The target is a phosphoesterase from Candidatus Woesearchaeota archaeon.

Target sequence: MKILPDIEVIDLALYIDSTIVIADVHIGYEEVLNKQGVLVPRVQLEDMVKRIGEVFDCLKGRKIERIVINGDLKHEFGTISEQEWRNTLKFLDFLSKHCNEVILIKGNHDTILGPIAKKRDVKVMDFCIIEPSTLEKNTINKISNLKSKKSIKETLIKNTLKNKKLTKKSKNKILIAHGDKVPDKSVLNDVSTIIIGHEHPAVSIREGPRIEKYKCFLVGKYKRKNLIVQPSFNTMIEGTDILKDEILSPFLKQNLDNFEVFVVEDKVYGFGKLKNLMKD

Starting minibinder sequence: SEERRRELIKRVQRLLLIFLRYFGRRDSSAEFRELRERAKDLIADQVQDVDAYRRAIRELRDYARRADLSDEERRELLDSLDRIRDYVDRAAQ

Computed backbone of the complex, before any changes:
């Protein structure tokens, strides 16, 4: 489902100009629950591999250049278990089979990502910027389909590319950051869209005596820029009810009434504005 | 207005999805699964045709009347579908 120009929601992931973005994976969360006496099956890695595999299947025939993990690859610990270490490496190895580049964006507690990234030759960054180029592709495709001489098509394509160079492209830049902190104004001023995780958004909705909680994407504004809030990719994390619970991210310390809600279950469903959900 | 109509259809979509999730966990019959999947397609595709939702609710009600359910389970299904239908009817006005 397209939620903005050039940005698609596929399951718990975003797809943007050959880049997949997932957030808050929290590998090792099942071990924490088991140590606390909550008996859960040790199948979290298998479930997440299956789930990202389904995203790859939906994208069959489309280019996947990069996968960006937007914060919290592993669950926060003082120490890393042998099982968590192996599961993290297996997950990165699986992702690397399906793209040319894996990028890890630091969460607020990702102090041990350096050793993991070095062992698998993946980049660790504070944020990532993407510059989509879809407008020129659509125009060039239309020109290529024209019933005209090759020399005329080549001239039209050249003129289309020349007009792109004359147009400033900074307005199409997309920032991917964890969302626990607001980046420098110089970074923010250069982008038109911001993608964050960290909040783990969900919504609770009632029908009669029944209440159901859905993990969701939120789409709204931050200081006149588009803002997308990602749910956690971890299947065992239900998320934080954005309508009831305390807001963590400084990006979301604003009125949220006009944020659009896209819930993720077996499919992606558009639920409309947050203010209208409060009336349910 | 068209905006109000779209908001009512959105509310139908939300309420119907809750219904399909809750009762889908309790009924694994092939017939109910097929009805649920067709209804989910209307919601996912953001269908704006009120009559499509009216037909989906009618099919679910017909199932609820025939299914091997307790009297309480049948009443819960029909009550939920009736509440959702009220929003469909309001969206048609």
């Amino acid at each position: 489902m397209k939620i903005l120009p050039d940005i698609e929601v596929i399951d718990l992931a975003l797809y943007i100009d050959s880049t997949i973005v997932i957030a808050d994976v929290h590998i090792g969360y099942e071990e924490v629950l088991n140590k606390q006496g909550v008996l859960v099956p040790r199948v979290q890695l298998e479930d997440m591999v299956k789930r990202i595999g389904e995203v790859f299947d939906c994208l069959k025939g489309r280019k996947i250049e990069r996968i960006v993990i937007n914060g919290d690859l592993k669950h926060e610990f003082g120490t890393i278990s042998e099982q968590e270490w192996r599961n993290t490496l297996k997950f990165l190895d699986f992702l690397s089979k399906h793209c040319n580049e894996v990028i890890l964006i630091k969460g607020n507690h990702d102090t041990i990502l350096g050793p993991i990234a070095k062992k698998r030759d993946v980049k660790v960054m504070d944020f990532c910027i993407i510059e989509p180029s879809t407008l020129e592709k659509n125009t060039i495709n239309k020109i290529s389909n024209l019933k005209s001489k090759k020399s005329i098509k080549e001239t039209l394509i050249k003129n289309t590319l020349k007009n792109k160079k004359l147009t400033k492209k900074s307005k199409n830049k997309i920032l991917i950051a964890h969302g626990d902190k607001v980046p420098d104004k110089s970074v923010l001023n250069d982008v038109s869209t911001i993608i964050i995780g960290h909040e783990h958004p969900a919504v609770s909705i009632r029908e009669g005596p029944r209440i159901e909680k859905y993990k969701c994407f939120l789409v709204g504004k931050y200081k006149r820029k588009n803002l997308i809030v990602q749910p956690s990719f971890n299947t065992m994390i239900e998320g934080t009810d954005i309508l009831k619970d305390e807001i963590l991210s400084p990006f979301l310390k604003q009125n949220l009434d006009n944020f659009e809600v896209f819930v993720v279950e077996d499919k992606v469903y558009g639920f409309g504005k947050l203010k209208n959900l409060m009336k349910d | 207005s068209e905006e109000r109509r779209r908001e009512l259809i959105k509310r139908v979509q939300r309420l119907l999805l809750i219904f399909l999730r809750y009762f889908g966990r309790r009924d694994s019959s092939a017939e109910f699964r097929e009805l649920r999947e067709r209804a989910k397609d209307l919601i996912a595709d953001q269908v704006q045709d009120v009559d499509a939702y009216r037909r989906a609710i009618r099919e679910l009600r017909d199932y609820a009347r025939r299914a091997d359910l307790s009297d309480e389970e049948r009443r819960e299904l029909l009550d939920s579908l009736d509440r959702i239908r009220d929003y469909v009817d309001r969206a048609a006005q």

Every structure and binding effect described here is computed, not measured.

Problem: What is the net effect on binding when the starting design receives E7L?

Solution: No net effect is predicted. Glu7, in the binder's first helix, only grazes target Asn276, and leucine does the same. The starting design remains the incumbent, the best so far and the basis for the next mutant.

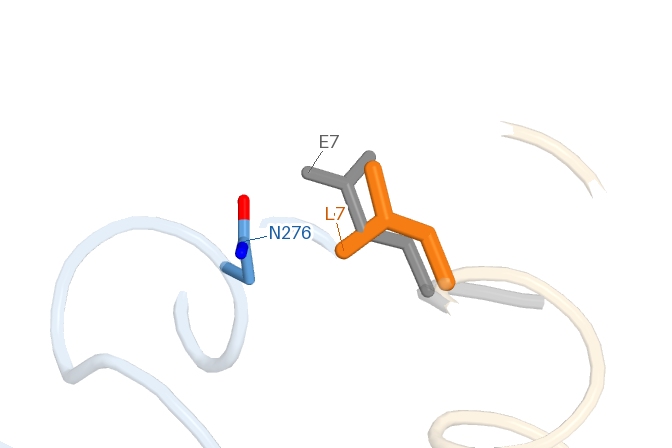
E7L beside target Asn276, with the old side chain gray, the new one orange and the target's residues blue. Throughout, dashed lines are the polar contacts of just the one model drawn; a bond that most other predictions lack is treated as absent in the text.

Problem: Does L15R/L17H/R21K/R83F give the target a stronger partner than the incumbent?

Solution: No, an equivalent one is predicted, so the incumbent stays. In helix 1, Arg15 still rests against target Glu207, and His17 keeps leucine's aromatic neighbours while hydrogen bonding to target Tyr214. Lys21 loses the salt bridge to target Glu212, and Phe83, in helix 4, loses the one to Glu207. Gains and losses may cancel.

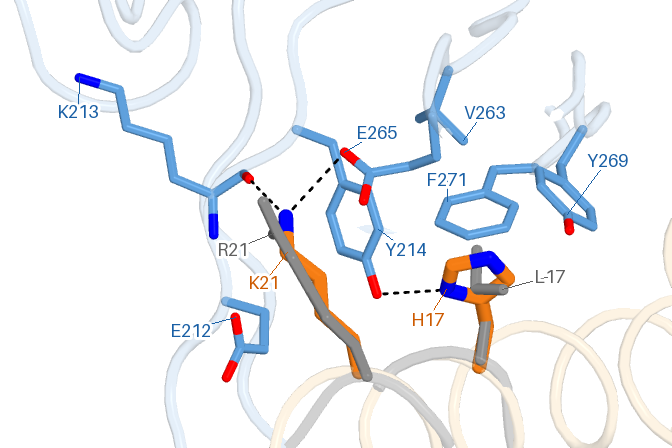
R21K and L17H with target residues including Glu212, Tyr214 and Glu265.

Problem: Explain what L15K does to binding.

Solution: It enhances predicted binding, and this mutant becomes the incumbent. Binder Leu15 simply lies against target Glu207. Lysine keeps that contact, reaches target Asp280 and hydrogen bonds to the backbone of Arg206. A flexible, positively charged side chain probably suits these acidic surroundings, although arginine, tried among other mutations, makes no such bond.

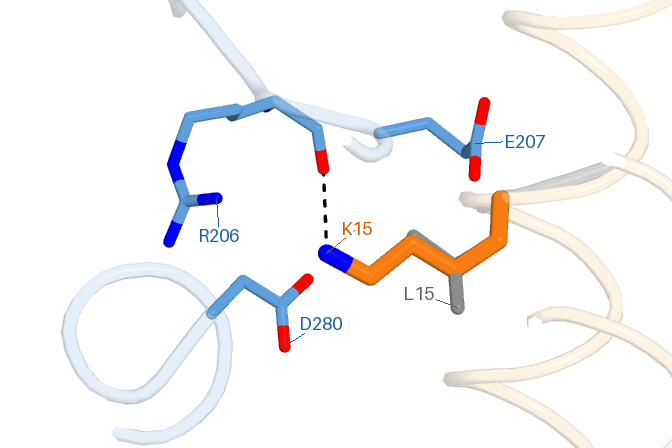
L15K with target Arg206, Glu207 and Asp280.

Problem: True or false: in this new incumbent, E7L changes binding very little.

Solution: True, by prediction, and the mutation is dropped. Binder Glu7 now sits against target Asn276 and hydrogen bonds to it, whereas leucine only brushes it. That bond appears dispensable.

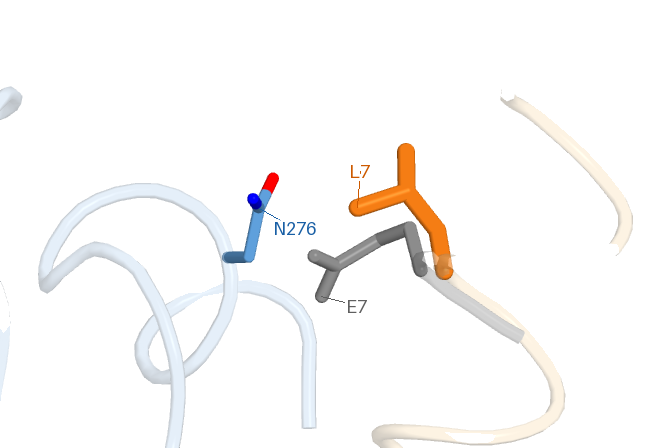
E7L next to target Asn276.

Problem: Does Q13R render the binder less effective?

Solution: Yes, predicted binding is weaker, so Gln13 stays. This helix 1 glutamine makes marginal contact with target Gly270, and arginine finds no lasting partner. So small a change in contacts does not explain the loss.

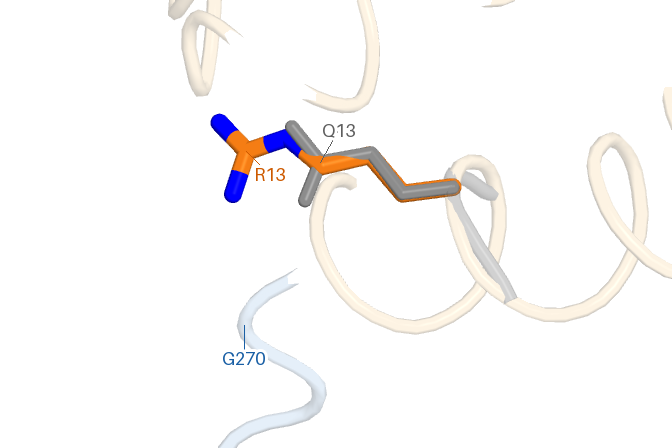
Q13R near target Gly270.

Problem: Does R11F/R21Q/E37D/R83Q improve binding, or is it a liability?

Solution: It is a large predicted liability and is discarded. Three binder arginines give up salt bridges to the target: Arg11 to Asp280, Arg21 to Glu212 and Glu265, and Arg83 to Glu207. Phe11 leans on Asp280 and Gln21 hydrogen bonds to Glu265, while Gln83 and helix 2's Asp37 hold no steady contact. Lost charge pairing is a plausible cause, but no single mutation can be blamed.

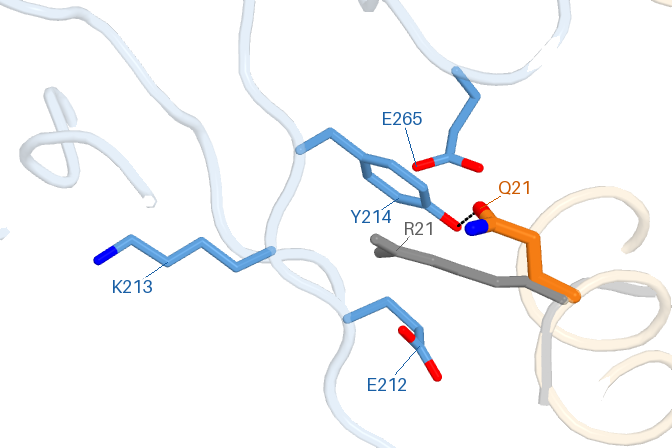
R21Q with target Glu212, Lys213, Tyr214 and Glu265.

Problem: What is the net effect of L17A on the incumbent?

Solution: A large loss in predicted binding, so leucine stays. Binder Leu17 nestles against target Tyr214, Tyr269 and Phe271. With alanine, the binder docks differently and position 17 meets target Glu207 instead. A methyl group is probably too small to anchor helix 1 on this aromatic patch, which the larger histidine could still reach.

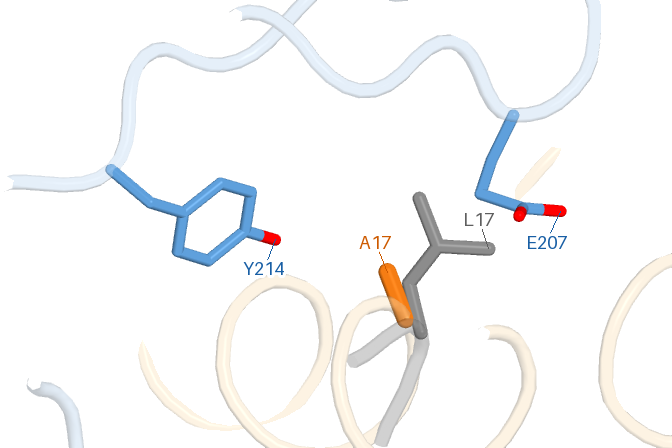
L17A with target Glu207 and Tyr214, the old binder overlaid on the new pose.

Problem: Could you check whether L17I/E37R/A44E/S80I makes a stronger partner for the target?

Solution: It makes a far weaker one in the prediction, and is rejected. The binder shifts, taking Ile17 from the aromatic patch to target Ile205 and Glu207. In helix 2, Arg37 has no stable partner, and position 44 leaves target Lys267 and Tyr269 for Pro209. In helix 4, position 80 trades hydrogen bonds with target Glu207 and Arg210 for contact with Lys267 and Tyr269. The rearrangement obscures each mutation's share.

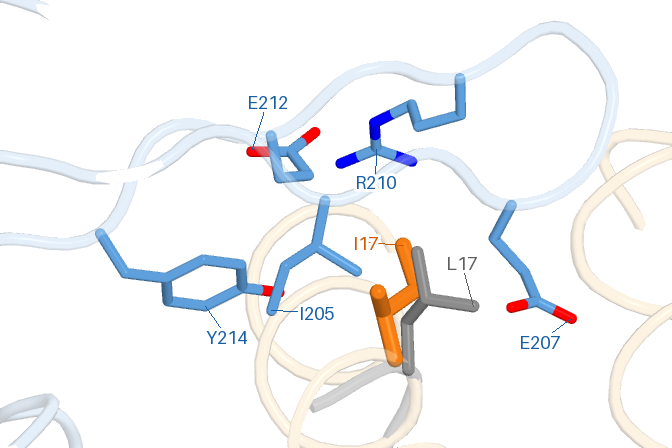
L17I with target residues including Ile205, Glu207 and Tyr214, the old binder overlaid on the new pose.

Problem: Explain how E7L/K10H/R83W/I84Y affects binding.

Solution: It severely impairs modelled binding, and the incumbent stands. The pose changes again. Binder positions 83 and 84 leave target Glu207, breaking Arg83's salt bridge, and both new rings settle against target Asp266. In helix 1, Leu7 disengages and His10 hydrogen bonds to target Arg210 and Glu212. Bulky rings may fit poorly beside Glu207, but their effect is not isolated.

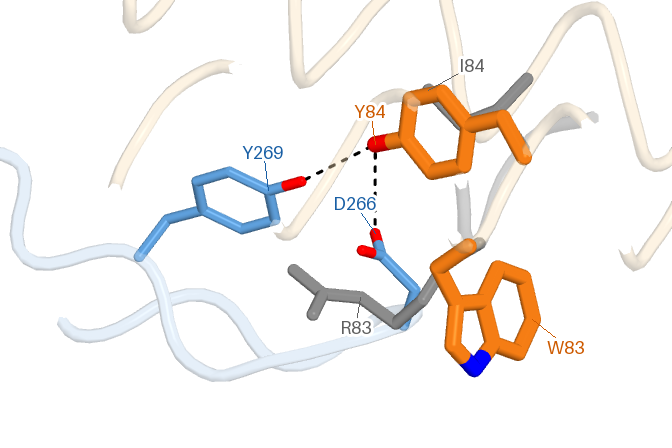
R83W and I84Y with target Asp266 and Tyr269, the old binder overlaid on the new pose.

Problem: True or false: E7K/K15Y/L17I/S80A changes binding very little.

Solution: False; predicted binding deteriorates sharply, and the mutant is set aside. Hydrogen bonds to the target disappear: from position 7 to Asn276, from 15 to the Arg206 backbone, and from 80 to Glu207 and Arg210. Binder Ile17 keeps leucine's aromatic partners. The polar losses may add up, though isoleucine's different branching could also matter.

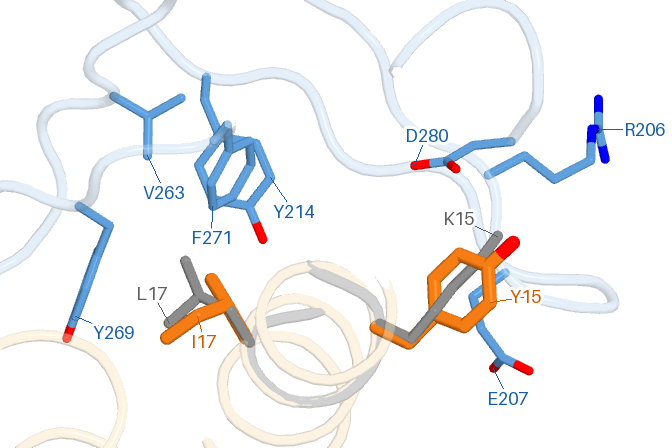
L17I and K15Y with target residues including Arg206, Glu207, Tyr214 and Phe271.

Problem: Does E34R make the binder less effective?

Solution: No; it is predicted to be equally effective, and Glu34 stays. Neither side chain at this helix 2 position steadily touches the target, which probably explains why reversing the charge matters so little.

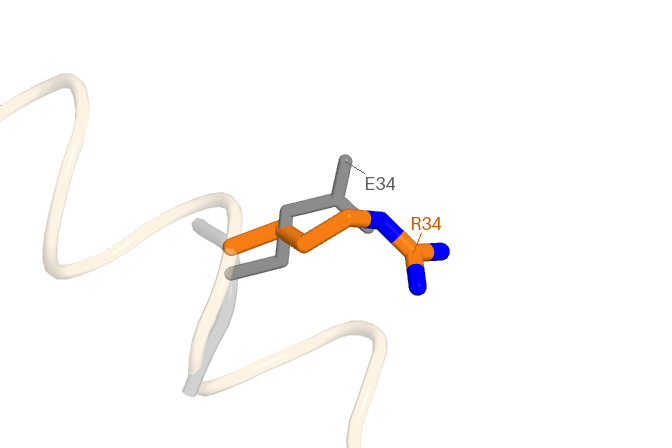
E34R, with no target residue near enough to draw.

Problem: Is K10L/R11Q/Q13R/R14L an improvement or a liability?

Solution: It improves predicted binding and becomes the incumbent. All four mutations lie in helix 1. Leu10 settles against target Phe271 and Asn276, where lysine only skimmed the surface. Leu14 gives up arginine's salt bridge to target Asp280 and hydrogen bond to the Phe271 backbone, but adds Ile205 to its contacts with Phe271 and Leu277. Gln11 trades another Asp280 salt bridge for a hydrogen bond to the target's Lys279 backbone. Arg13, unfavorable alone, now bonds to the backbone of target Gly270 and lies against Phe271. Better cover of this hydrophobic surface may outweigh the lost charge pairs, but the credit belongs to the set.

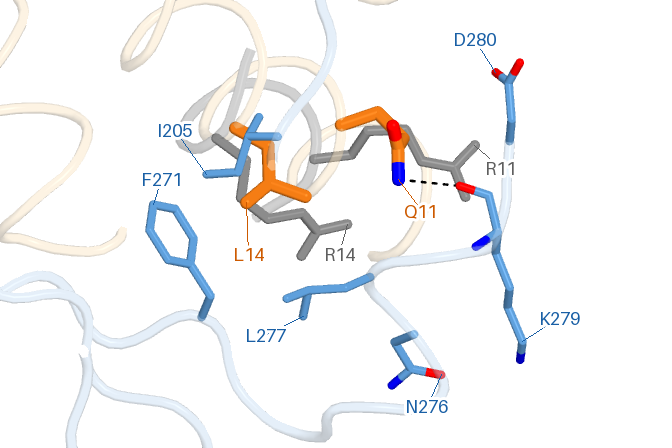
R14L and R11Q with target residues including Ile205, Phe271, Leu277, Lys279 and Asp280.

Problem: What net effect does I18L have on binding?

Solution: None is predicted, and Ile18 stays. Both side chains at this helix 1 position touch the same target residues between Ile205 and Glu212, suggesting that the site accepts either shape.

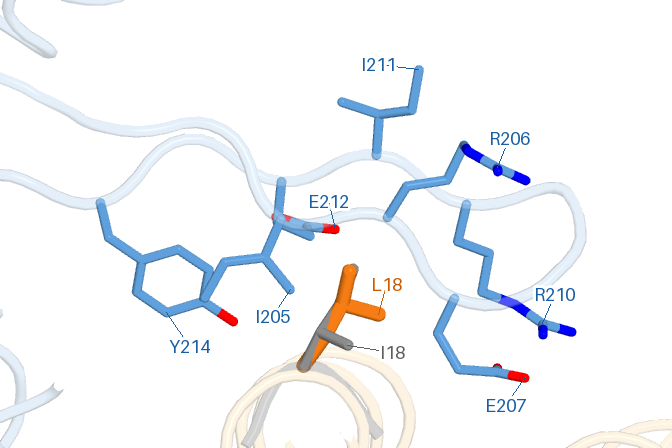
I18L with target residues including Ile205, Glu207 and Glu212.

Problem: Does L14I give the target a stronger partner?

Solution: No, an equivalent one is expected, so Leu14 stays. Isoleucine keeps the contacts with target Ile205, Phe271 and Leu277. Branching seems to matter little here too.

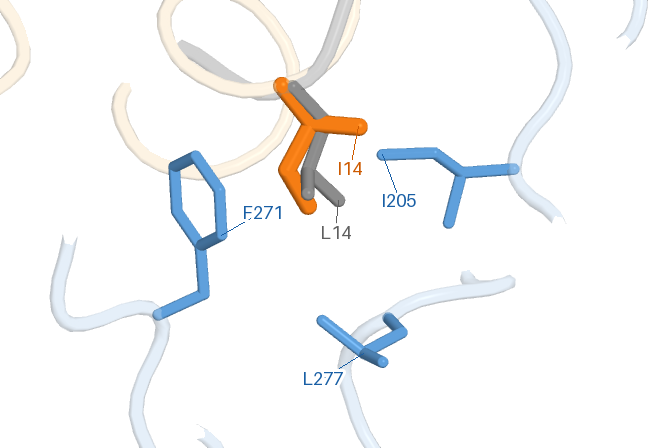
L14I with target Ile205, Phe271 and Leu277.

Problem: Explain what E37R does to binding.

Solution: It leaves computed binding unchanged and is not kept. Binder Glu37 sits near the like charge of target Asp266 but forms a salt bridge with Lys267. Arginine engages neither, so losing a repulsion and an attraction together may balance out.

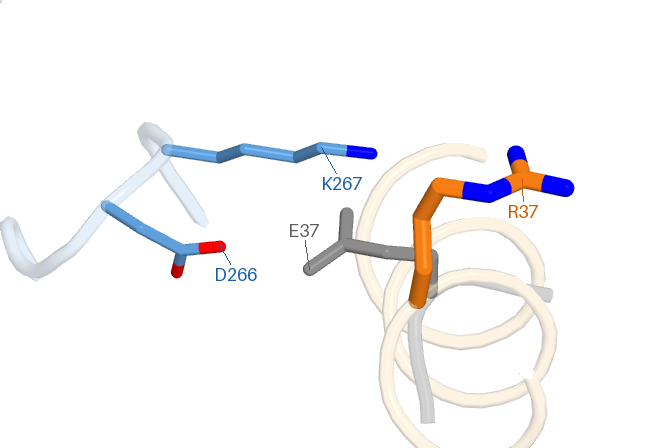
E37R with target Asp266 and Lys267.

Problem: True or false: E37D changes the incumbent's binding very little.

Solution: True, as modelled, and Glu37 stays. The shorter aspartate remains near target Asp266 and loses the bridge to Lys267, while binder Lys40 gains one to target Glu265, perhaps compensating.

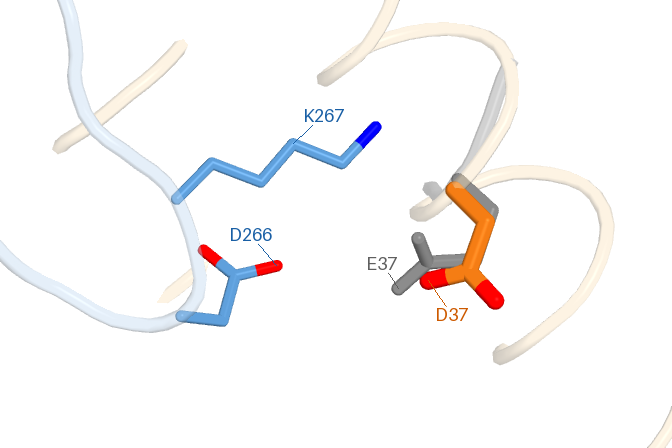
E37D with target Asp266 and Lys267.

The best design carries K10L/R11Q/Q13R/R14L/L15K and is predicted to bind far better than the start.

Final sequence: SEERRRELILQVRLKLLIFLRYFGRRDSSAEFRELRERAKDLIADQVQDVDAYRRAIRELRDYARRADLSDEERRELLDSLDRIRDYVDRAAQ

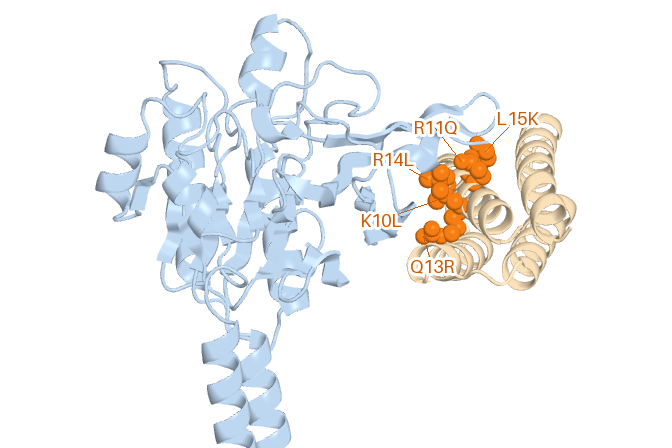
The final complex, with the target pale blue, the binder pale orange and side chains that differ from the start as orange spheres.

The predictions favor a binder whose first helix lays hydrophobic side chains on the target: Leu17 against Tyr214, Tyr269 and Phe271, and leucine or isoleucine at 14 and 18 near Ile205. They also favor Lys15, which reaches the target's backbone, and Leu10, Gln11 and Arg13 in combination with Leu14. Around this core, the best design keeps binder Arg21 paired with target Glu212 and Glu265, and binder Ser80 and Arg83 engaged with target Glu207.

Binder positions 7, 34 and 37 tolerate the single mutations tried. The predictions argue against shrinking Leu17 to alanine or introducing Arg13 alone. Less certainly, since the evidence comes from combined mutations, they also disfavor removing several salt bridges or hydrogen bonds without replacement, or placing bulky rings at both 83 and 84.